# Mutating a minibinder against a nuclear transport factor 2 family protein

A phenylalanine on one of the target's helices lay beneath the binder's first helix, flanked by acidic side chains. It belonged to a site that mixed oily patches with charged and polar edges, on a nuclear transport factor 2 family protein from Aliagarivorans.

Target sequence: MIPLIETLEERLRLAMLYSDTTELSELLADDLVFTNHLGQRMDKLQELDFHRERLFLFHNIELEAMQISPIQQAAVVVVTAQISGMFDGEQANGRFGFSRVWVERNGRWQVLVAHSSLITE

Starting binder: NKKEREQILAFIFFLLFRAFVNELYKAVRKKIKKTKSKKEKKKLEKEQKEIIRELKRLFMRRLRRLKQ

Predicted starting complex, target first:
Amino acid sequence: MIPLIETLEERLRLAMLYSDTTELSELLADDLVFTNHLGQRMDKLQELDFHRERLFLFHNIELEAMQISPIQQAAVVVVTAQISGMFDGEQANGRFGFSRVWVERNGRWQVLVAHSSLITE
Amino acid sequence: NKKEREQILAFIFFLLFRAFVNELYKAVRKKIKKTKSKKEKKKLEKEQKEIIRELKRLFMRRLRRLKQ
Repeated sequence: MIPLIETLEERLRLAMLYSDTTELSELLADDLVFTNHLGQRMDKLQELDFHRERLFLFHNIELEAMQISPIQQAAVVVVTAQISGMFDGEQANGRFGFSRVWVERNGRWQVLVAHSSLITE
Repeated sequence: NKKEREQILAFIFFLLFRAFVNELYKAVRKKIKKTKSKKEKKKLEKEQKEIIRELKRLFMRRLRRLKQ
């Protein structure tokens, strides 16, 4: 299971990096609950709209310290992401901690729950 | 170094901007779900894009002033 989840995480990384909303729609559950660093709850459509609008142009997303905990038909991923890109012509760099729960349903693996925290250190 | 701090500051501004956009998406989607008119849905979508553009301009003006 761990190599499969690593492959899924790489697919997700690339989909976010290129703002590939078709691939994101495949990888995100229709009932996704994503809680961000401010405690706002967001759904799949909000994530797709964000990427579709090109509000941030990603240059690099580097995943570090990935910890995968498989549990039957699910897997918990804890990972640090170094993100760089362009916000309206300004270079922007930051680090996030992500927690994601992948679930397998009907032969498909999708992110059902995600949480992000800004890392300031 | 100053360049790194400016890049982190820009990322923080982006995150704050994203937070406002998130709430806007929620509000507009609720109105669109209750609307049967195709014309009114298009008007709401156009208004959403206008608000996002204005918010971005406001955030970028402030960011650029802080970097000076």

The 68-residue binder had two helices, and the first supplied most of the contacts. Each mutant was built on the best design so far, the current lead, and compared with it. All structures and binding outcomes here were predicted by computer, not measured.

## K to H at position 67

Near the end of the binder's second helix, K67 formed a salt bridge with target E90. The histidine mutant's predicted grip neither tightened nor loosened, and the lead stayed. H67 only grazed E90, suggesting that the bridge had contributed little.

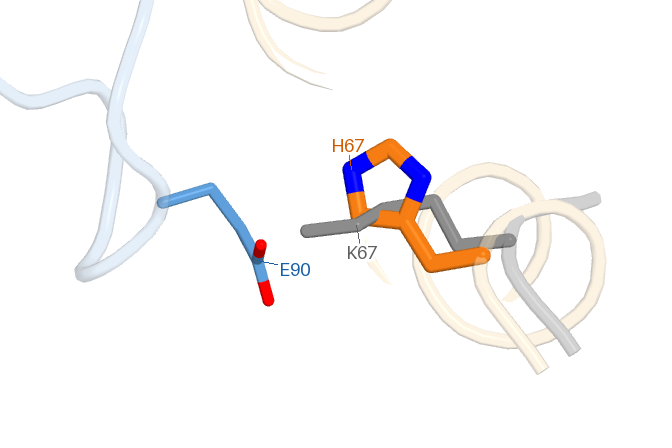
K to H at position 67 beside target E90, with the old side chain gray, the new one orange and target residues blue. Here and below, any dashes link polar atoms that lie close in one sampled model; the discussion ignores those that don't recur across predictions.

## F to R at position 11

F11, on the binder's first helix, nestled among target F56, I83, A92, N93, G94, F96 and L118. With arginine present, the predicted hold loosened greatly, and the mutation was dropped. No reliable binding pose emerged, so its contacts were unknown. This largely hydrophobic pocket probably could not accommodate a charge in place of a ring.

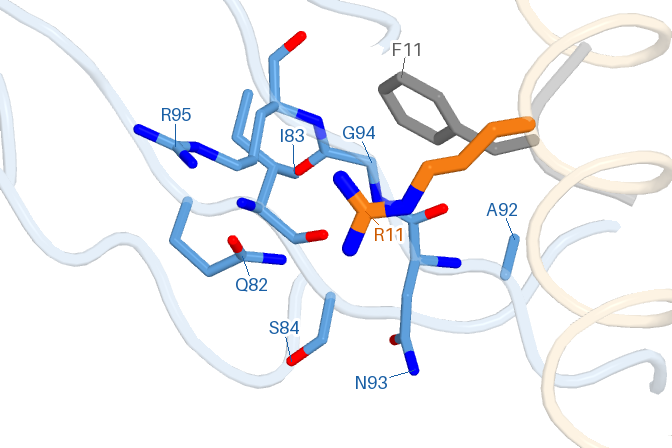
F to R at position 11, laid onto the earlier design's pose, near target I83, A92, N93 and G94.

## Q to E at position 7

Binder Q7 lay against target strand residues Q91 and N93, hydrogen bonding to N93 both backbone to backbone and through its side chain. After mutation to glutamate, the complex was predicted to form about as readily, leaving the lead unchanged. E7 touched Q91 and A92 and kept the backbone bond, so the lost side-chain bond appeared dispensable.

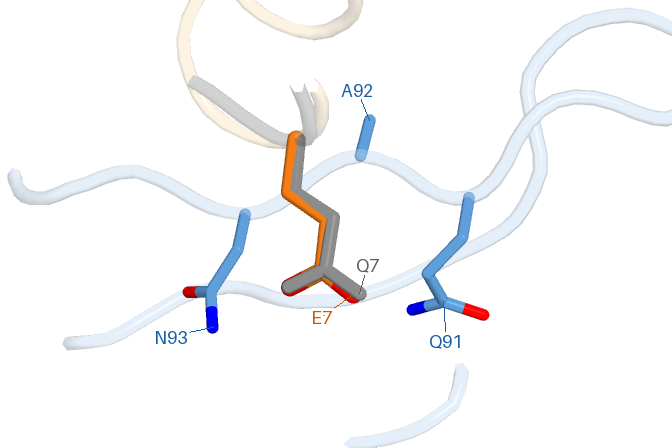
Q to E at position 7, with target Q91, A92 and N93.

## Y to L at position 25

Y25, on the binder's first helix, rested against target D49. The leucine mutant's modelled grip loosened, and it was set aside. L25 still touched D49, but the binder lost hydrogen bonds from N22 to target Q40 and from K26 to the target R41 backbone, along with the salt bridge from R29 to target D43. The smaller, branched side chain may have supported this stretch of helix less well than a ring.

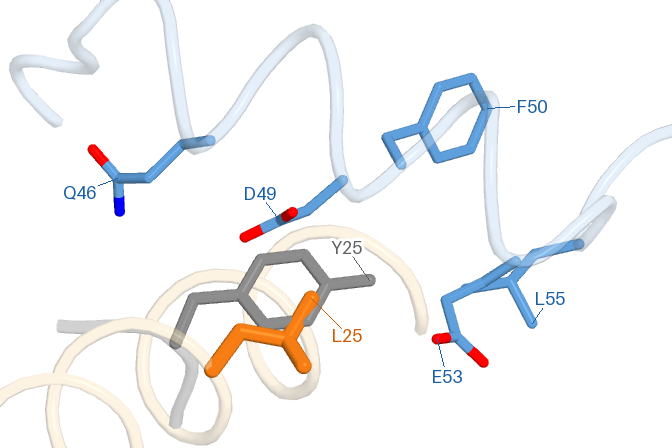
Y to L at position 25, with target Q46, D49, F50, E53 and L55.

## Y to F at position 25

This mutation removed only the hydroxyl from the binder tyrosine beside target D49. With phenylalanine present, the predicted hold tightened, and this mutant became the current lead.

F25 reached target F50 and E53 as well as D49. Binder K49 gained a salt bridge with E53, although binder K26 lost its contacts with R41 and Q46. Together with the leucine result, this suggested that the position suited an aromatic ring, which could settle closer to F50 without a polar tip.

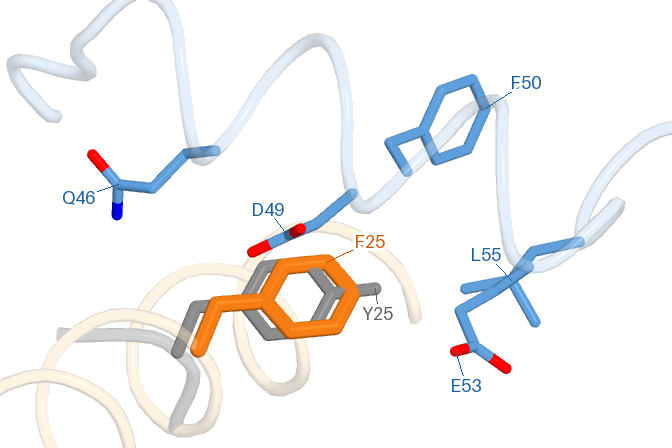
Y to F at position 25, with target D49, F50 and E53 among its neighbors.

## K to M at position 67

Binder K67 still paired with target E90 in the current lead. With methionine there, the complex was expected to form about as readily, and lysine was retained. M67 leaned against E90, and binder R64 gained similar contact. As with histidine, losing this salt bridge seemed to cost little.

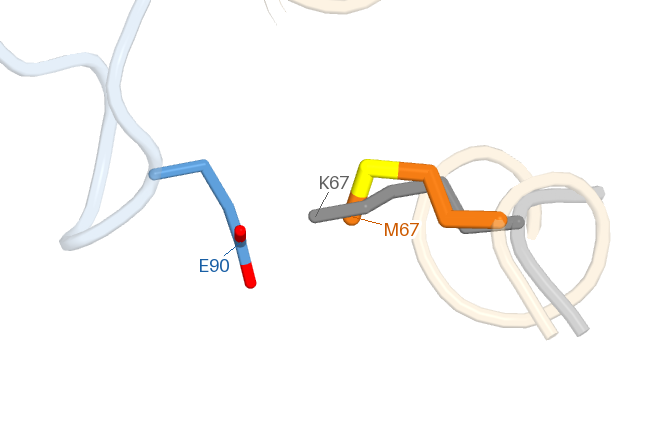
K to M at position 67, beside target E90.

## A to T at position 19

The backbone of A19, on the binder's first helix, hydrogen bonded to target Q40. The threonine mutant's computed grip was essentially unchanged, so the lead stood. T19 made the same bond, as might be expected of a contact that needs no particular side chain.

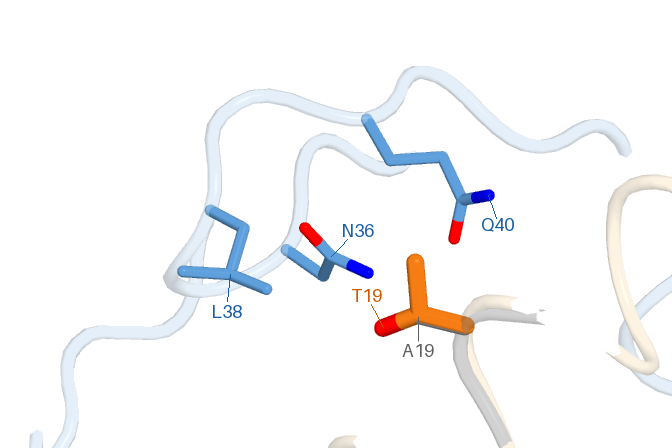
A to T at position 19, with target N36, L38 and Q40.

## Q to S at position 7

Serine shortened binder Q7, which touched target Q91 and hydrogen bonded to N93. The predicted hold stayed about level, and glutamine was kept. S7 touched both residues and preserved only the backbone bond to N93. Like glutamate, it suggested that main-chain placement mattered more here than side-chain identity.

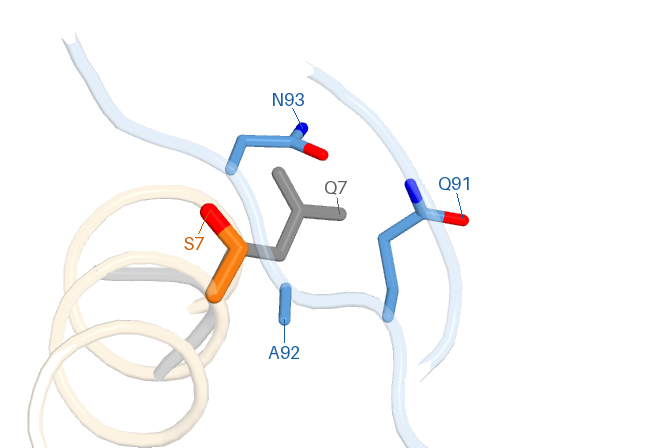
Q to S at position 7, with target Q91, A92 and N93.

## E to L at position 6

E6, early in the binder's first helix, had no lasting contact with the target. After mutation to leucine, the complex was predicted to form about as readily, and the lead remained. L6 found no steady partner either, so the added hydrophobic surface presumably went unused.

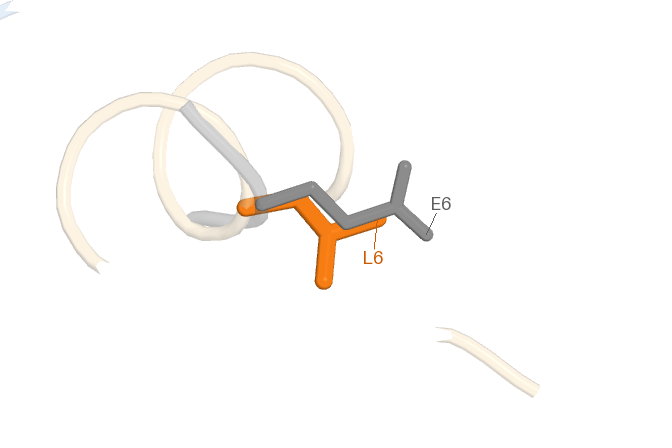
E to L at position 6, with no target residue close enough to be drawn.

## R to K at position 64

R64, on the binder's second helix, formed salt bridges with target D88 and E90 and hydrogen bonded to the D88 backbone. The lysine mutant's predicted grip neither tightened nor loosened, and arginine stayed. K64 made no persistent target contact. Even this polar network apparently added little, perhaps because water competes well for exposed charges.

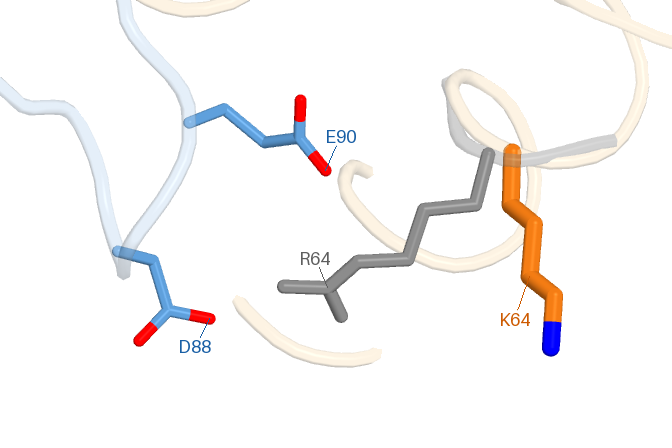
R to K at position 64, with target D88 and E90.

## I to F at position 52

I52, on the binder's second helix, sat against L55 in a target loop. With phenylalanine present, the modelled hold loosened sharply, and the mutation was discarded.

F52 only brushed target E53 and L55. Binder V21 lost L55, N22 lost its backbone bond to target Q46, and F25 lost target D49. New contacts from binder Q7 to A92 and from binder F14 to L55 evidently did not compensate. The bulky ring probably displaced the neighboring first helix.

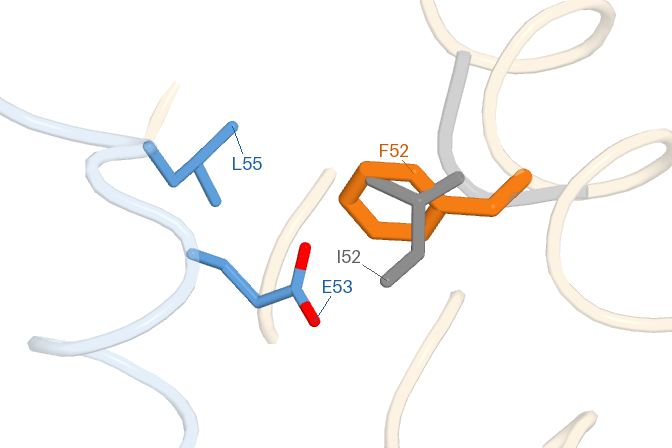
I to F at position 52, with target E53 and L55.

## R to K at position 18

R18, midway along the binder's first helix, formed a salt bridge with target E47 and lay against F50. With lysine, the complex was predicted to form less readily, so arginine was kept. K18 retained both contacts, which left the decline unexplained. Arginine's flat guanidinium group may simply have fitted better between an acid and a ring.

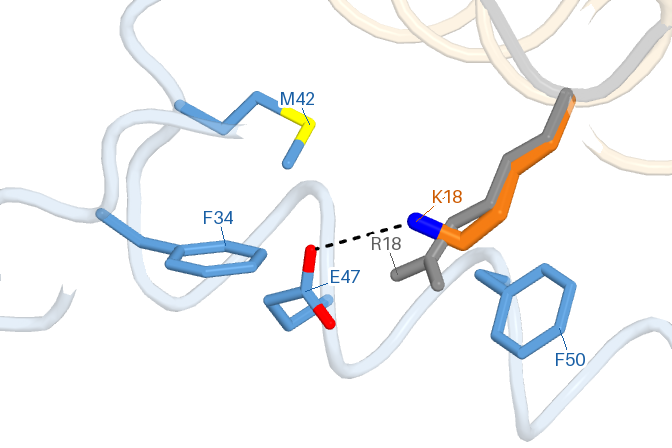
R to K at position 18, with target F34, M42, E47 and F50.

## N to M at position 22

N22, on the binder's first helix, hydrogen bonded to target Q40, touched M42 and bonded through its backbone to Q46. The methionine mutant's predicted grip tightened, and it became the current lead, carrying F25 with it.

M22 gave up the Q40 bond but kept the backbone bond, and it fitted against target M42, Q46, E47 and F50. Filling this recess with a flexible, uncharged, hydrophobic side chain was probably worth more than the lost hydrogen bond.

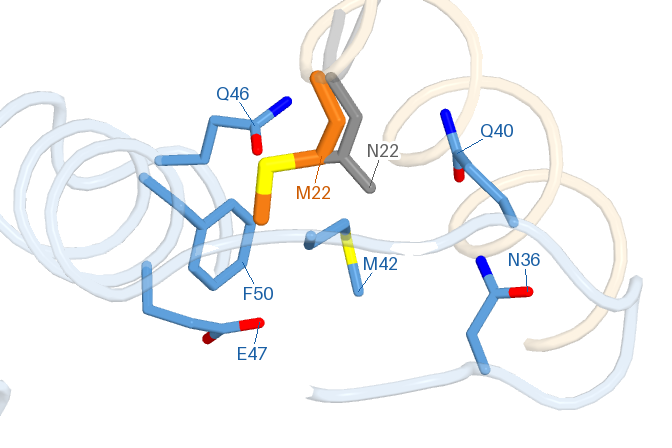
N to M at position 22, with target Q40, M42, Q46, E47 and F50.

## M to I at position 60

M60, on the binder's second helix, covered target F87, D88 and E90. With isoleucine present, the computed hold stayed about the same, and the lead was unchanged. I60 kept F87 and D88 but lost E90. Binder F59 reached F87, while binder R64 lost its bonds to D88. Either hydrophobic side chain seemed adequate beside F87.

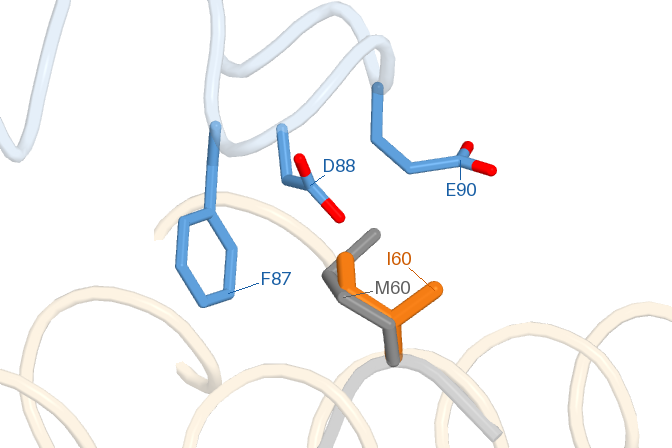
M to I at position 60, with target F87, D88 and E90.

## I to R at position 8

I8, on the binder's first helix, only skimmed target N93. After mutation to arginine, the complex was expected to form about as readily, and isoleucine stayed. R8 was equally peripheral, and binder R64 lost its salt bridge with target D88. The new charge was probably tolerated because it could remain in water.

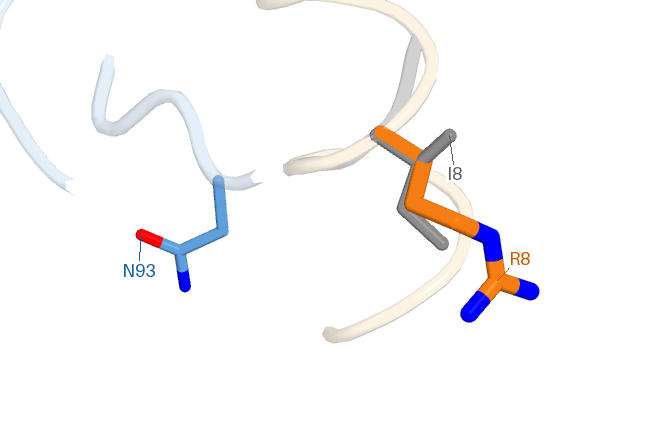
I to R at position 8, beside target N93.

## M to K at position 22

Binder M22 filled the space among target M42, Q46, E47 and F50. The lysine mutant's predicted grip loosened greatly, and methionine was retained.

K22 touched only M42. Binder A19 and E23 lost their bonds to target Q40, and binder F11 lost L118, though F25 gained L55. Lysine is long and flexible like methionine, so its charge was the likely problem, even with acidic E47 nearby.

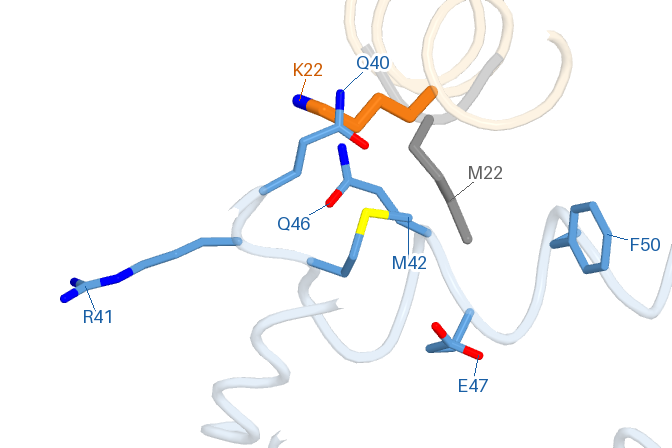
M to K at position 22, with target Q40, M42, Q46, E47 and F50.

## What the target wanted

The best design carried Y to F at position 25 and N to M at position 22, and its predicted binding was far better than the starting binder's.

Final binder: NKKEREQILAFIFFLLFRAFVMELFKAVRKKIKKTKSKKEKKKLEKEQKEIIRELKRLFMRRLRRLKQ

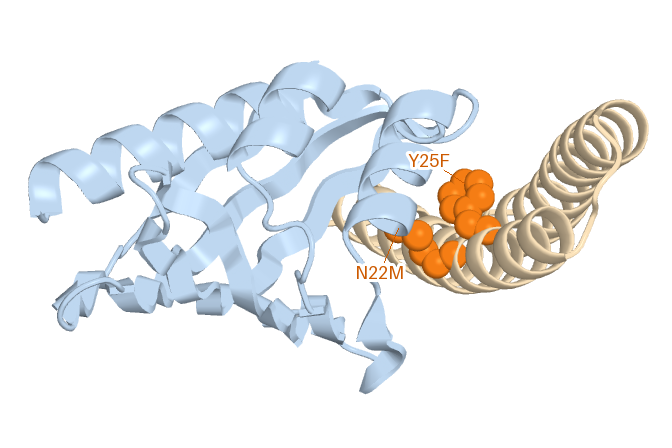
The final complex, with the target pale blue, the binder pale orange and side chains that differ from the start shown as orange spheres.

The predictions favored a hydrophobic interface carried mainly by the binder's first helix. Binder F11 filled the pocket lined by target F56, I83, F96 and L118, while R18, M22 and F25 gathered around target F50. Position 18 preferred arginine to lysine, position 22 a long nonpolar side chain, and position 25 an aromatic ring without a hydroxyl. On the second helix, compact I52 suited target L55. Binder F14, L15, F17 and V21 added hydrophobic contacts but were never mutated.

Binder positions 6, 7, 8, 19, 60, 64 and 67 tolerated the mutations tried without a predicted gain, even when polar bonds were lost. The predictions argued against a positive charge at 11 or 22, a bulky ring at 52, lysine at 18 and leucine at 25.